# A Nanobody at the Surface of a Glutaredoxin Domain

A leucine on one of the target's strands lay at the heart of this site, with its side chain and its backbone both within the binder's reach. The target was a glutaredoxin domain-containing protein from Brachionus, and the binder was a nanobody of 117 residues. Every structure and binding effect we will consider was computed, and none was measured.

The target sequence: MGASFNKSEITQNSTTNLYEDFIQKTVNSNKIVVFSKTNCSYCTRAKALLSDLNLEYNTIELDRNEQCPESNCQSLIKSLVYQTRIRTVPQIFINGQLIGGYTDLESMSRDKQKFQEFLNKKN

The starting nanobody: QVQLAESGGGLVQPGGSLRLSCSASGGYFVINIMGWYRQAPGKQRELVASIRMIFKPKTNYADSVKGRFTISRDNVEKRVYLEMNNLKPEDTAVYYCNAQSAITEYWGQGTQVTVSS

Predicted complex (target, then binder):
């Protein structure tokens, strides 16, 4: 347990909110977001799939601390896992909705009509 | 394939309470939203309550149940609960659990709730 909780746990540490807010802002401000690690093969395959579909995407590389709030990707990872209940990368968001990992994206993209309708969905 | 299991329906007198439970199982799918719909005989299925399963919980309620029903979740176990208080005869319906991924919806088999004296 890195961070200590004081007796006023109901006030919650503002650092916890920082990482949750960063995740929310990132996935709501960008159409496609891939939480990734640069040395992850499924992350590379997910990015290649998106590129093959001519889709632009944003990445947060969780092994590059400078990309994370306060240069602290460990805290961002903990928040991401807590919020999504997924302990692996990639974690892919489209239109603010969690798709899952590479296999989820690949499976979803096989239904081109349904996938295109989802991509064009407002929000 | 995701399977939804409901429980907690039954017969209750007006003013009574019931608690519905739904769990998702049967393989890995990302579920963004879970909730409850209901359908009375001869009527269209309608949303009762929904809750976001990722991030902070965000709830929606049908106007007809606000203040009487409360939805809650356990997003670790992929479960949702519907506390139904002050039940009225017009709440009589089959209640269906619903789970939504990005492009797919999943439905339970439904559980009967009957409010009658």
């Amino acid at each position: 347990m890195g961070a200590s909780f004081n007796k006023s746990e109901i006030t919650q540490n503002s650092t916890t909110n920082l990482y949750e807010d960063f995740i929310q802002k990132t996935v709501n401000s960008n159409k496609i977001v891939v939480f990734s690690k640069t040395n992850c093969s499924y992350c590379t395959r997910a990015k290649a799939l998106l590129s093959d579909l001519n889709l632009e995407y944003n990445t947060i590389e969780l092994d590059r601390n400078e990309q994370c709030p306060e240069s602290n990707c460990q805290s961002l990872i903990k928040s991401l896992v807590y919020q999504t209940r997924i302990r692996t990368v990639p974690q892919i968001f489209i239109n603010g909705q969690l798709i899952g990992g590479y296999t989820d994206l690949e499976s979803m993209s096989r239904d081109k009509q349904k996938f295109q309708e989802f991509l064009n969905k407002k929000n | 394939q995701v399977q939804l299991a409901e429980s907690g329906g039954g017969l209750v007198q007006p003013g009574g309470s019931l608690r519905l439970s739904c769990s998702a199982s049967g393989g890995y799918f990302v579920i963004n939203i879970m909730g409850w719909y209901r359908q009375a005989p001869g009527k269209q299925r309608e949303l009762v309550a929904s809750i976001r399963m990722i991030f902070k919980p965000k709830t929606n309620y049908a106007d007809s149940v606000k203040g009487r029903f409360t939805i809650s979740r356990d997003n670790v176990e992929k479960r949702v609960y519907l506390e139904m208080n002050n039940l009225k005869p017009e709440d009589t319906a089959v209640y269906y659990c619903n789970a939504q991924s990005a492009i797919t919806e999943y439905w339970g088999q439904g559980t009967q709730v009957t409010v009658s004296s």

With each chain numbered sequentially, not by an antibody scheme, that leucine was Leu98. The binder's Val30 and Asn32 in CDR1 and Ile54 in CDR2 gathered around it. Elsewhere, CDR2 met the target's helical residues Ile23, Gln24 and Gln83, while CDR3 met Met108, Lys114 and Phe118. Each mutant carried one substitution in the best design so far, which we will call the parent.

## CDR1 and the central strand

With tryptophan in place of Tyr28 in CDR1, the binder's engagement with the target was predicted to be preserved. The tyrosine had only grazed the target's Ile86 and Asp104, and the larger ring found no lasting contact. A salt bridge appeared between the binder's Lys56 and the target's Asp21, but there was no overall advantage, and tyrosine stayed.

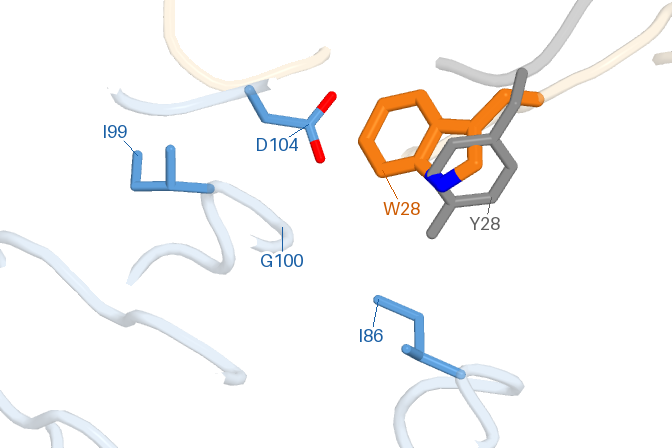
Tryptophan (orange) in place of Tyr28 (gray), with the target's Ile86, Ile99, Gly100 and Asp104 in blue. Here and below, any dashes link polar atoms that lie close in one sampled model; some don't hold up in repeat predictions, and the text doesn't count them.

Swapping in isoleucine in place of Asn32 left the nanobody a far weaker predicted binder. The asparagine had hydrogen-bonded to the backbone of the target's Leu98, something a hydrocarbon side chain cannot do. The mutant could not be placed reliably on the target, so the missing bond was a plausible cause, though only an inferred one.

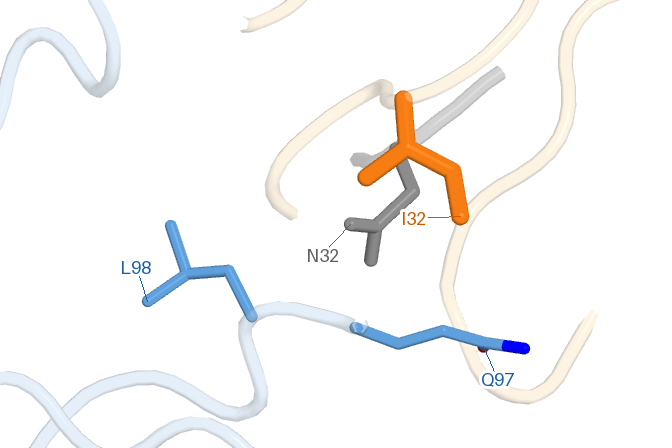
Isoleucine in place of Asn32, beside the target's Gln97 and Leu98.

Incorporating methionine in place of Asn32 sharply reduced the computed affinity. Again, no trustworthy binding arrangement emerged. Methionine is unbranched and flexible, which suggested that the trouble went beyond isoleucine's shape, since both lacked the amide that had met the target's backbone. The parent kept its asparagine.

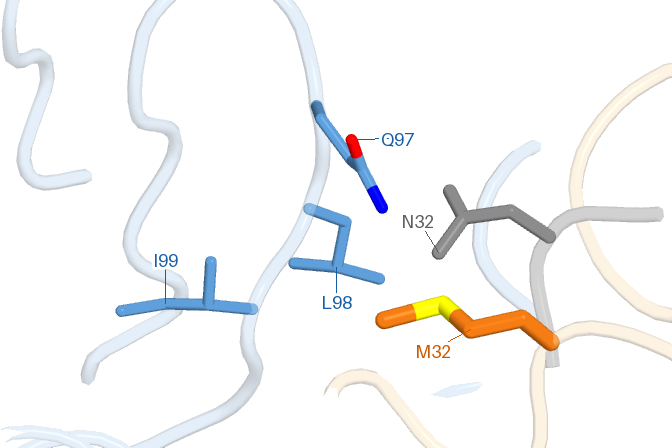
Methionine in place of Asn32, with the target's Gln97, Leu98 and Ile99.

## The CDR2 and CDR3 flanks

Leucine in place of Phe55, in CDR2, was evaluated for its effect on binding, and the prediction was favorable. Phenylalanine had rested against the target's Ile23, Gln24, Gln83 and Phe93, with a hydrogen bond between its backbone and that of Gln83. Leucine gave up that bond and the Ile23 contact. Meanwhile, the binder's Asn32 settled against the target's Gln97, and its Lys56 formed a salt bridge with Asp21. Perhaps the smaller side chain let the loops sit differently. This mutant became the parent.

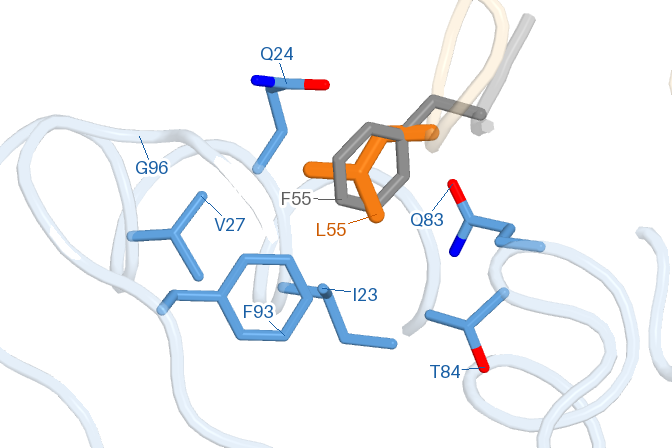
Leucine in place of Phe55, among target residues including Ile23, Gln24, Gln83 and Phe93.

Glycine in place of Ser101, in CDR3, gave what was expected to be a better binder than the parent. Both residues merely brushed the target's Gln97, so the contacts did not explain the gain. Glycine allows backbone angles that other residues resist, and it may have eased the loop's shape. It was carried forward alongside Leu55.

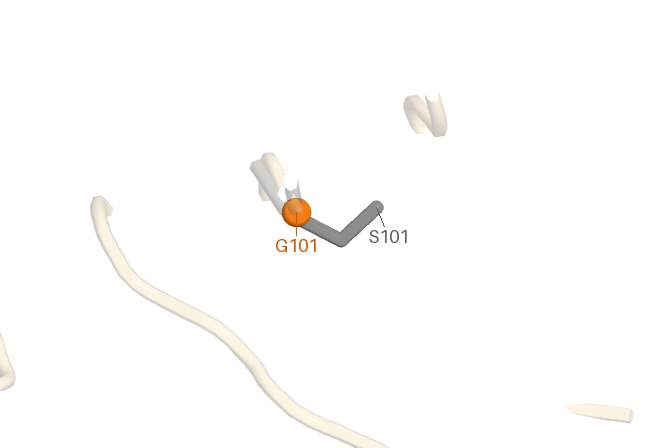
Glycine in place of Ser101, with no target residue near enough to be drawn.

When the binder took on leucine in place of Ile54, its predicted engagement was impaired. Either isomer lay against the target's Leu98, and the mutant even added a backbone hydrogen bond between the binder's Ile103 and the target's Lys114. The contacts thus offered no clear reason, although isoleucine's shape may have fitted more closely. Ile54 remained.

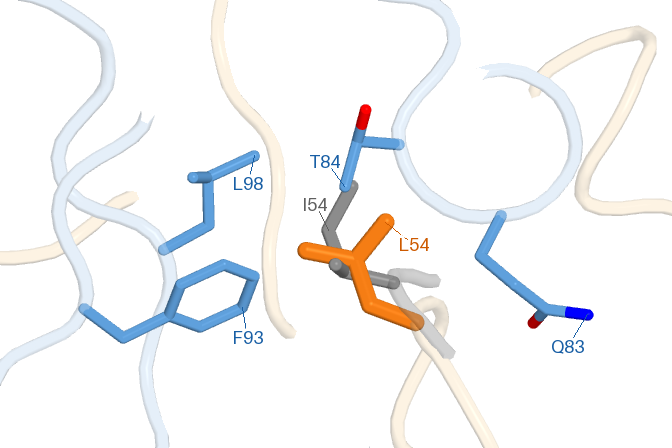
Leucine in place of Ile54, with the target's Gln83, Thr84, Phe93 and Leu98.

Putting phenylalanine back in place of Leu55 left the nanobody an about equally good binder in the prediction. In this parent, leucine touched the target's Ile23, Gln24 and Gln83. Phenylalanine added Val27, Phe93 and a backbone hydrogen bond to Gln83. The binder's Ile54 and Ile103 also gained contacts, while its Lys56 lost a backbone hydrogen bond to the target's Gln24. Leucine stayed, but its earlier advantage was not evident with Gly101 present.

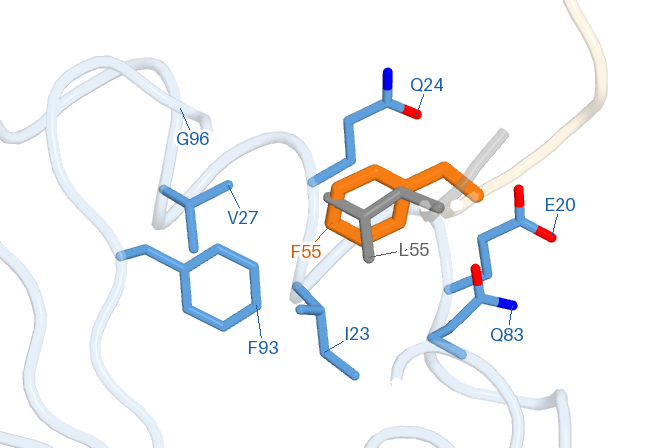
Phenylalanine in place of Leu55, with target residues including Ile23, Gln24, Val27, Gln83 and Phe93.

## Around the strand and its neighboring helices

Incorporating glutamine in place of Asn32 greatly reduced the modelled affinity. In the parent, asparagine leaned on the target's Gln97 and bonded to the Leu98 backbone, whereas the mutant had no dependable placement. Glutamine offers the same amide on a chain one carbon longer, so this position seemed to require the right reach as well as the right chemistry. The substitution was dropped.

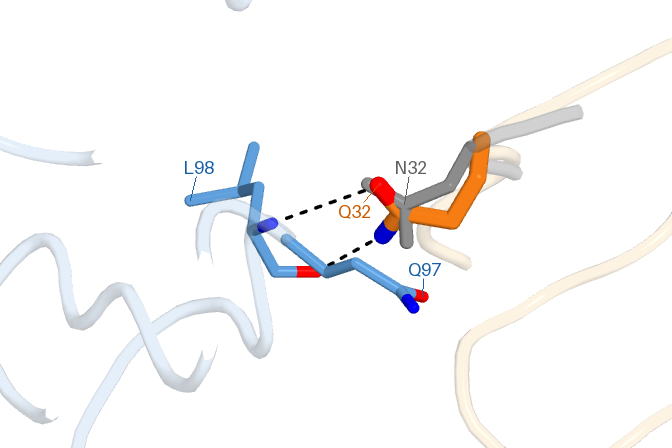
Glutamine in place of Asn32, next to the target's Gln97 and Leu98.

Glutamate in place of Ala102, in CDR3, was assessed, and the computed verdict was strongly unfavorable. Alanine's methyl group had nestled against the target's Met108 and Phe118. How the mutant would sit was uncertain, but pressing a carboxylate against those nonpolar side chains would probably strip away its water with little in return. Alanine was retained.

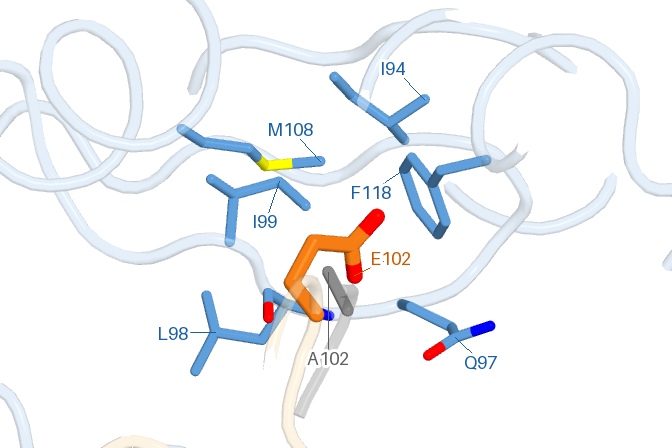
Glutamate in place of Ala102, laid onto the earlier design's pose, with target residues including Ile99, Met108 and Phe118.

Threonine in place of Ile54, in CDR2, made for a poorer predicted binder than the parent. It still touched the target's Leu98, and it branches at the same carbon as isoleucine, but it is smaller and more polar. Together with the leucine result, this suggested that both nonpolar bulk and its precise shape mattered. The parent was unchanged.

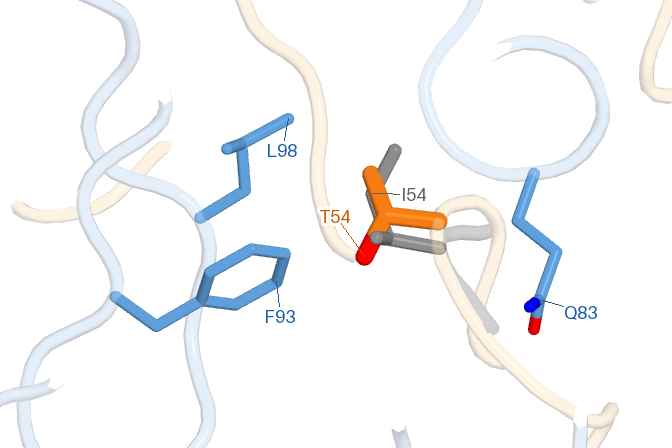
Threonine in place of Ile54, with the target's Gln83, Phe93 and Leu98.

Once the binder took on alanine in place of Gly101, its engagement was predicted to be severely impaired. Glycine's faint touch on the target's Gln97 gave way to no stable contact, while the binder's Ile54 picked up the target's Thr84. Such small shifts did not account for so large a loss. Glycine had outperformed both serine and alanine, possibly through an effect on loop conformation, and it was kept.

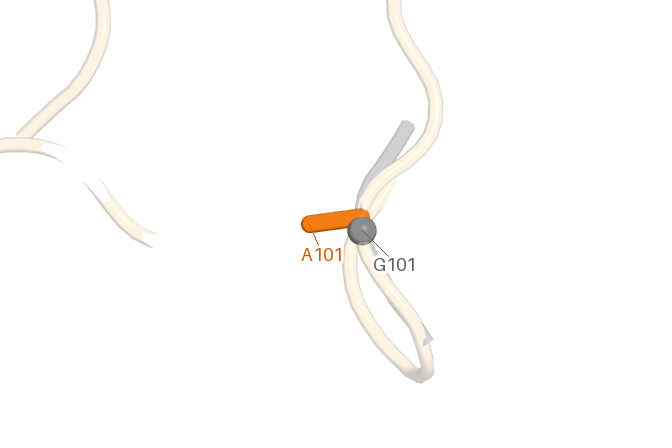
Alanine in place of Gly101, with no target residue close enough to appear.

Swapping in valine in place of Ala102 left the nanobody about as good a binder, by computation. Valine held on to the target's Met108 and Phe118 and also reached Ile99. However, the binder's Val30 lost Ile99, and its Ile103 lost Phe118. The added bulk appeared to redistribute the packing without improving it, and alanine stayed.

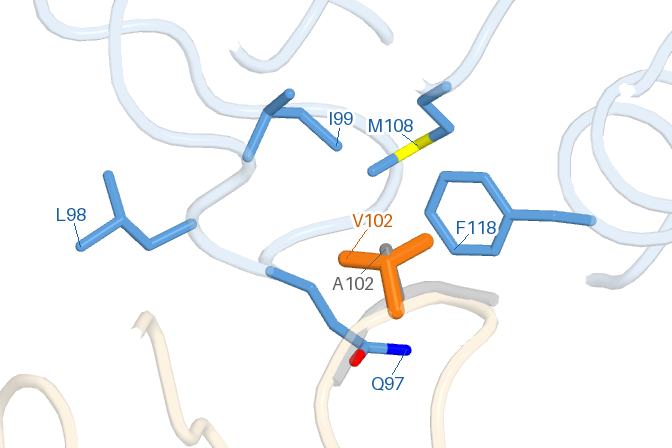
Valine in place of Ala102, with target residues including Ile99, Met108 and Phe118.

Incorporating methionine in place of Val30, in CDR1, lowered the predicted affinity. Valine had sat against the target's Leu98 and Ile99. Methionine kept Leu98 but traded Ile99 for Ile86 and Gly100. A compact side chain may have suited this strand better than a long one, which gives up more freedom on binding. Valine remained.

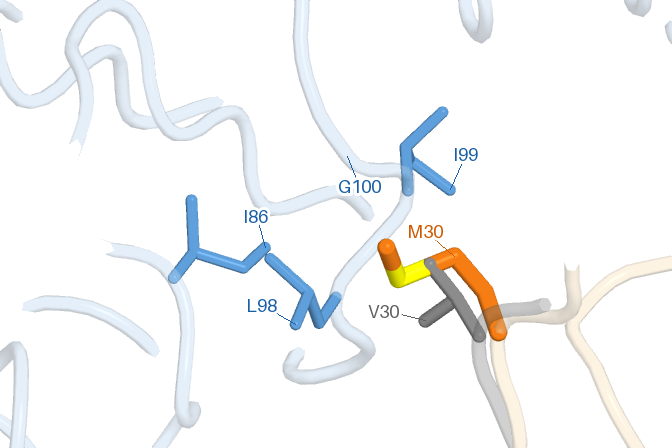
Methionine in place of Val30, with the target's Ile86, Leu98, Ile99 and Gly100.

Leucine in place of Asn32 was evaluated, and the predicted effect on binding was very unfavorable. No convincing arrangement replaced the one in which asparagine met the target's Gln97 and Leu98. Leucine roughly matches asparagine's shape without its polarity, just as glutamine matched the polarity without the length. Apparently both were needed, and Asn32 stayed.

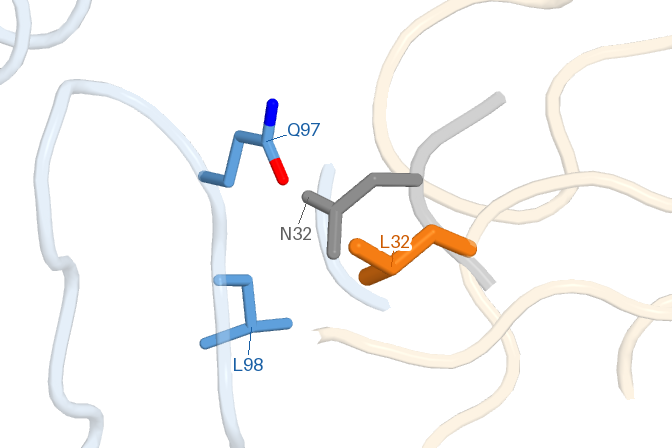
Leucine in place of Asn32, alongside the target's Gln97 and Leu98.

## The helical patches

Arginine in place of Leu55 produced what was expected to be a far poorer binder than the parent. Leucine had fitted among the target's Ile23, Gln24 and Gln83, but the mutant's position could not be established with confidence. This patch had accepted leucine and phenylalanine, so a long, charged side chain was probably a poor match for it. Leucine was retained.

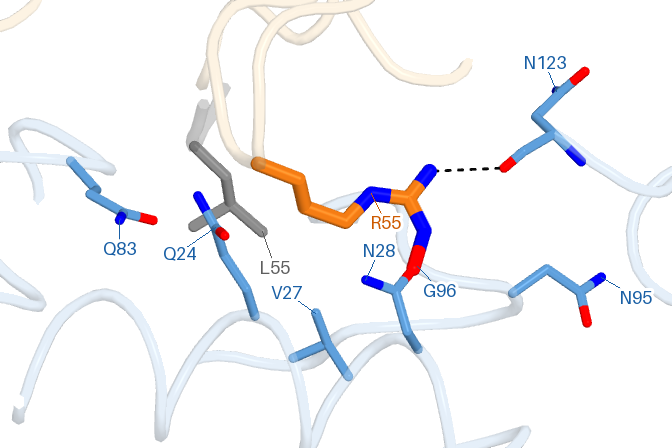
Arginine in place of Leu55, with target residues including Gln24, Val27, Asn28 and Gln83.

With glutamate in place of Ile103, in CDR3, the binder's modelled engagement was badly impaired. Like isoleucine, glutamate touched the target's Met108, Lys114 and Phe118. Elsewhere, the binder's Asn32 gained packing against Leu98, and its Leu55 lost Gln83. The nearby lysine might seem a natural partner for an acid, but no salt bridge appeared, and the likely cost was a charge in largely nonpolar surroundings. The parent stood.

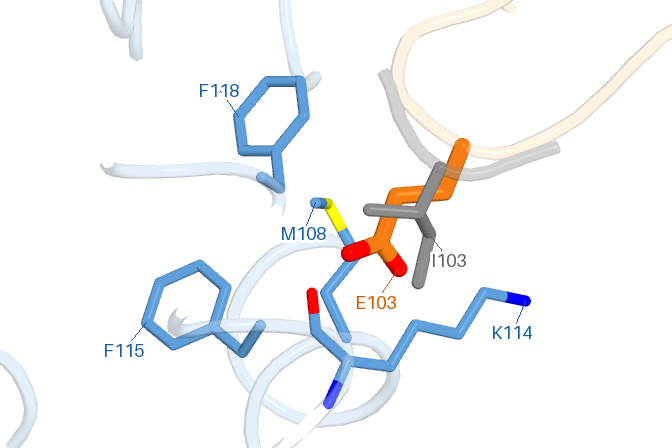
Glutamate in place of Ile103, with the target's Met108, Lys114, Phe115 and Phe118.

Swapping in methionine in place of Ile103 left the nanobody a stronger predicted binder. It preserved the contacts with the target's Met108, Lys114 and Phe118 and extended to Phe115. Its longer, flexible chain probably filled this patch more fully, and its polarizable sulfur is well suited to aromatic neighbors. This substitution was kept.

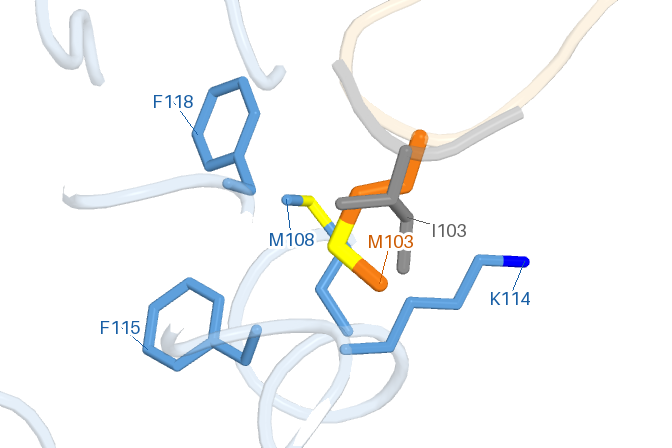
Methionine in place of Ile103, with the target's Met108, Lys114, Phe115 and Phe118.

## The whole interface

The best design overall combined leucine in place of Phe55, glycine in place of Ser101 and methionine in place of Ile103. It was predicted to be far better than the starting nanobody, and its interface was modelled with confidence.

Its sequence: QVQLAESGGGLVQPGGSLRLSCSASGGYFVINIMGWYRQAPGKQRELVASIRMILKPKTNYADSVKGRFTISRDNVEKRVYLEMNNLKPEDTAVYYCNAQGAMTEYWGQGTQVTVSS

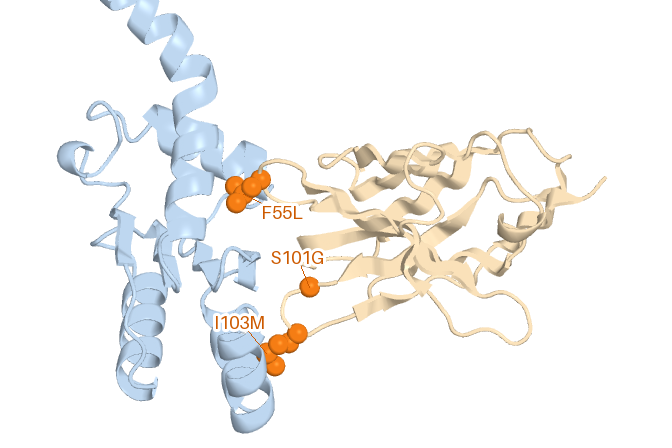
The final complex, with the target in pale blue, the binder in pale orange and the side chains that differ from the start as orange spheres.

So what did this target want from a binder? At the central strand, the predictions favored asparagine at binder position 32, hydrogen-bonded to the backbone of the target's Leu98, with valine at 30 and isoleucine at 54 packed against that same residue. Beside the target's Ile23, Gln24 and Gln83, they favored a hydrophobic residue at 55, with leucine matching or beating phenylalanine. The binder's Lys56 paired with the target's Asp21, although no substitution tested its contribution.

In CDR3, the predictions favored glycine at 101, a small nonpolar residue such as alanine or valine at 102, and methionine at 103, reaching the target's Phe115 and Phe118. They argued against all the tested replacements for Asn32, against methionine at 30, leucine or threonine at 54 and alanine at 101, and against bringing charge to the hydrophobic contacts at 55, 102 and 103.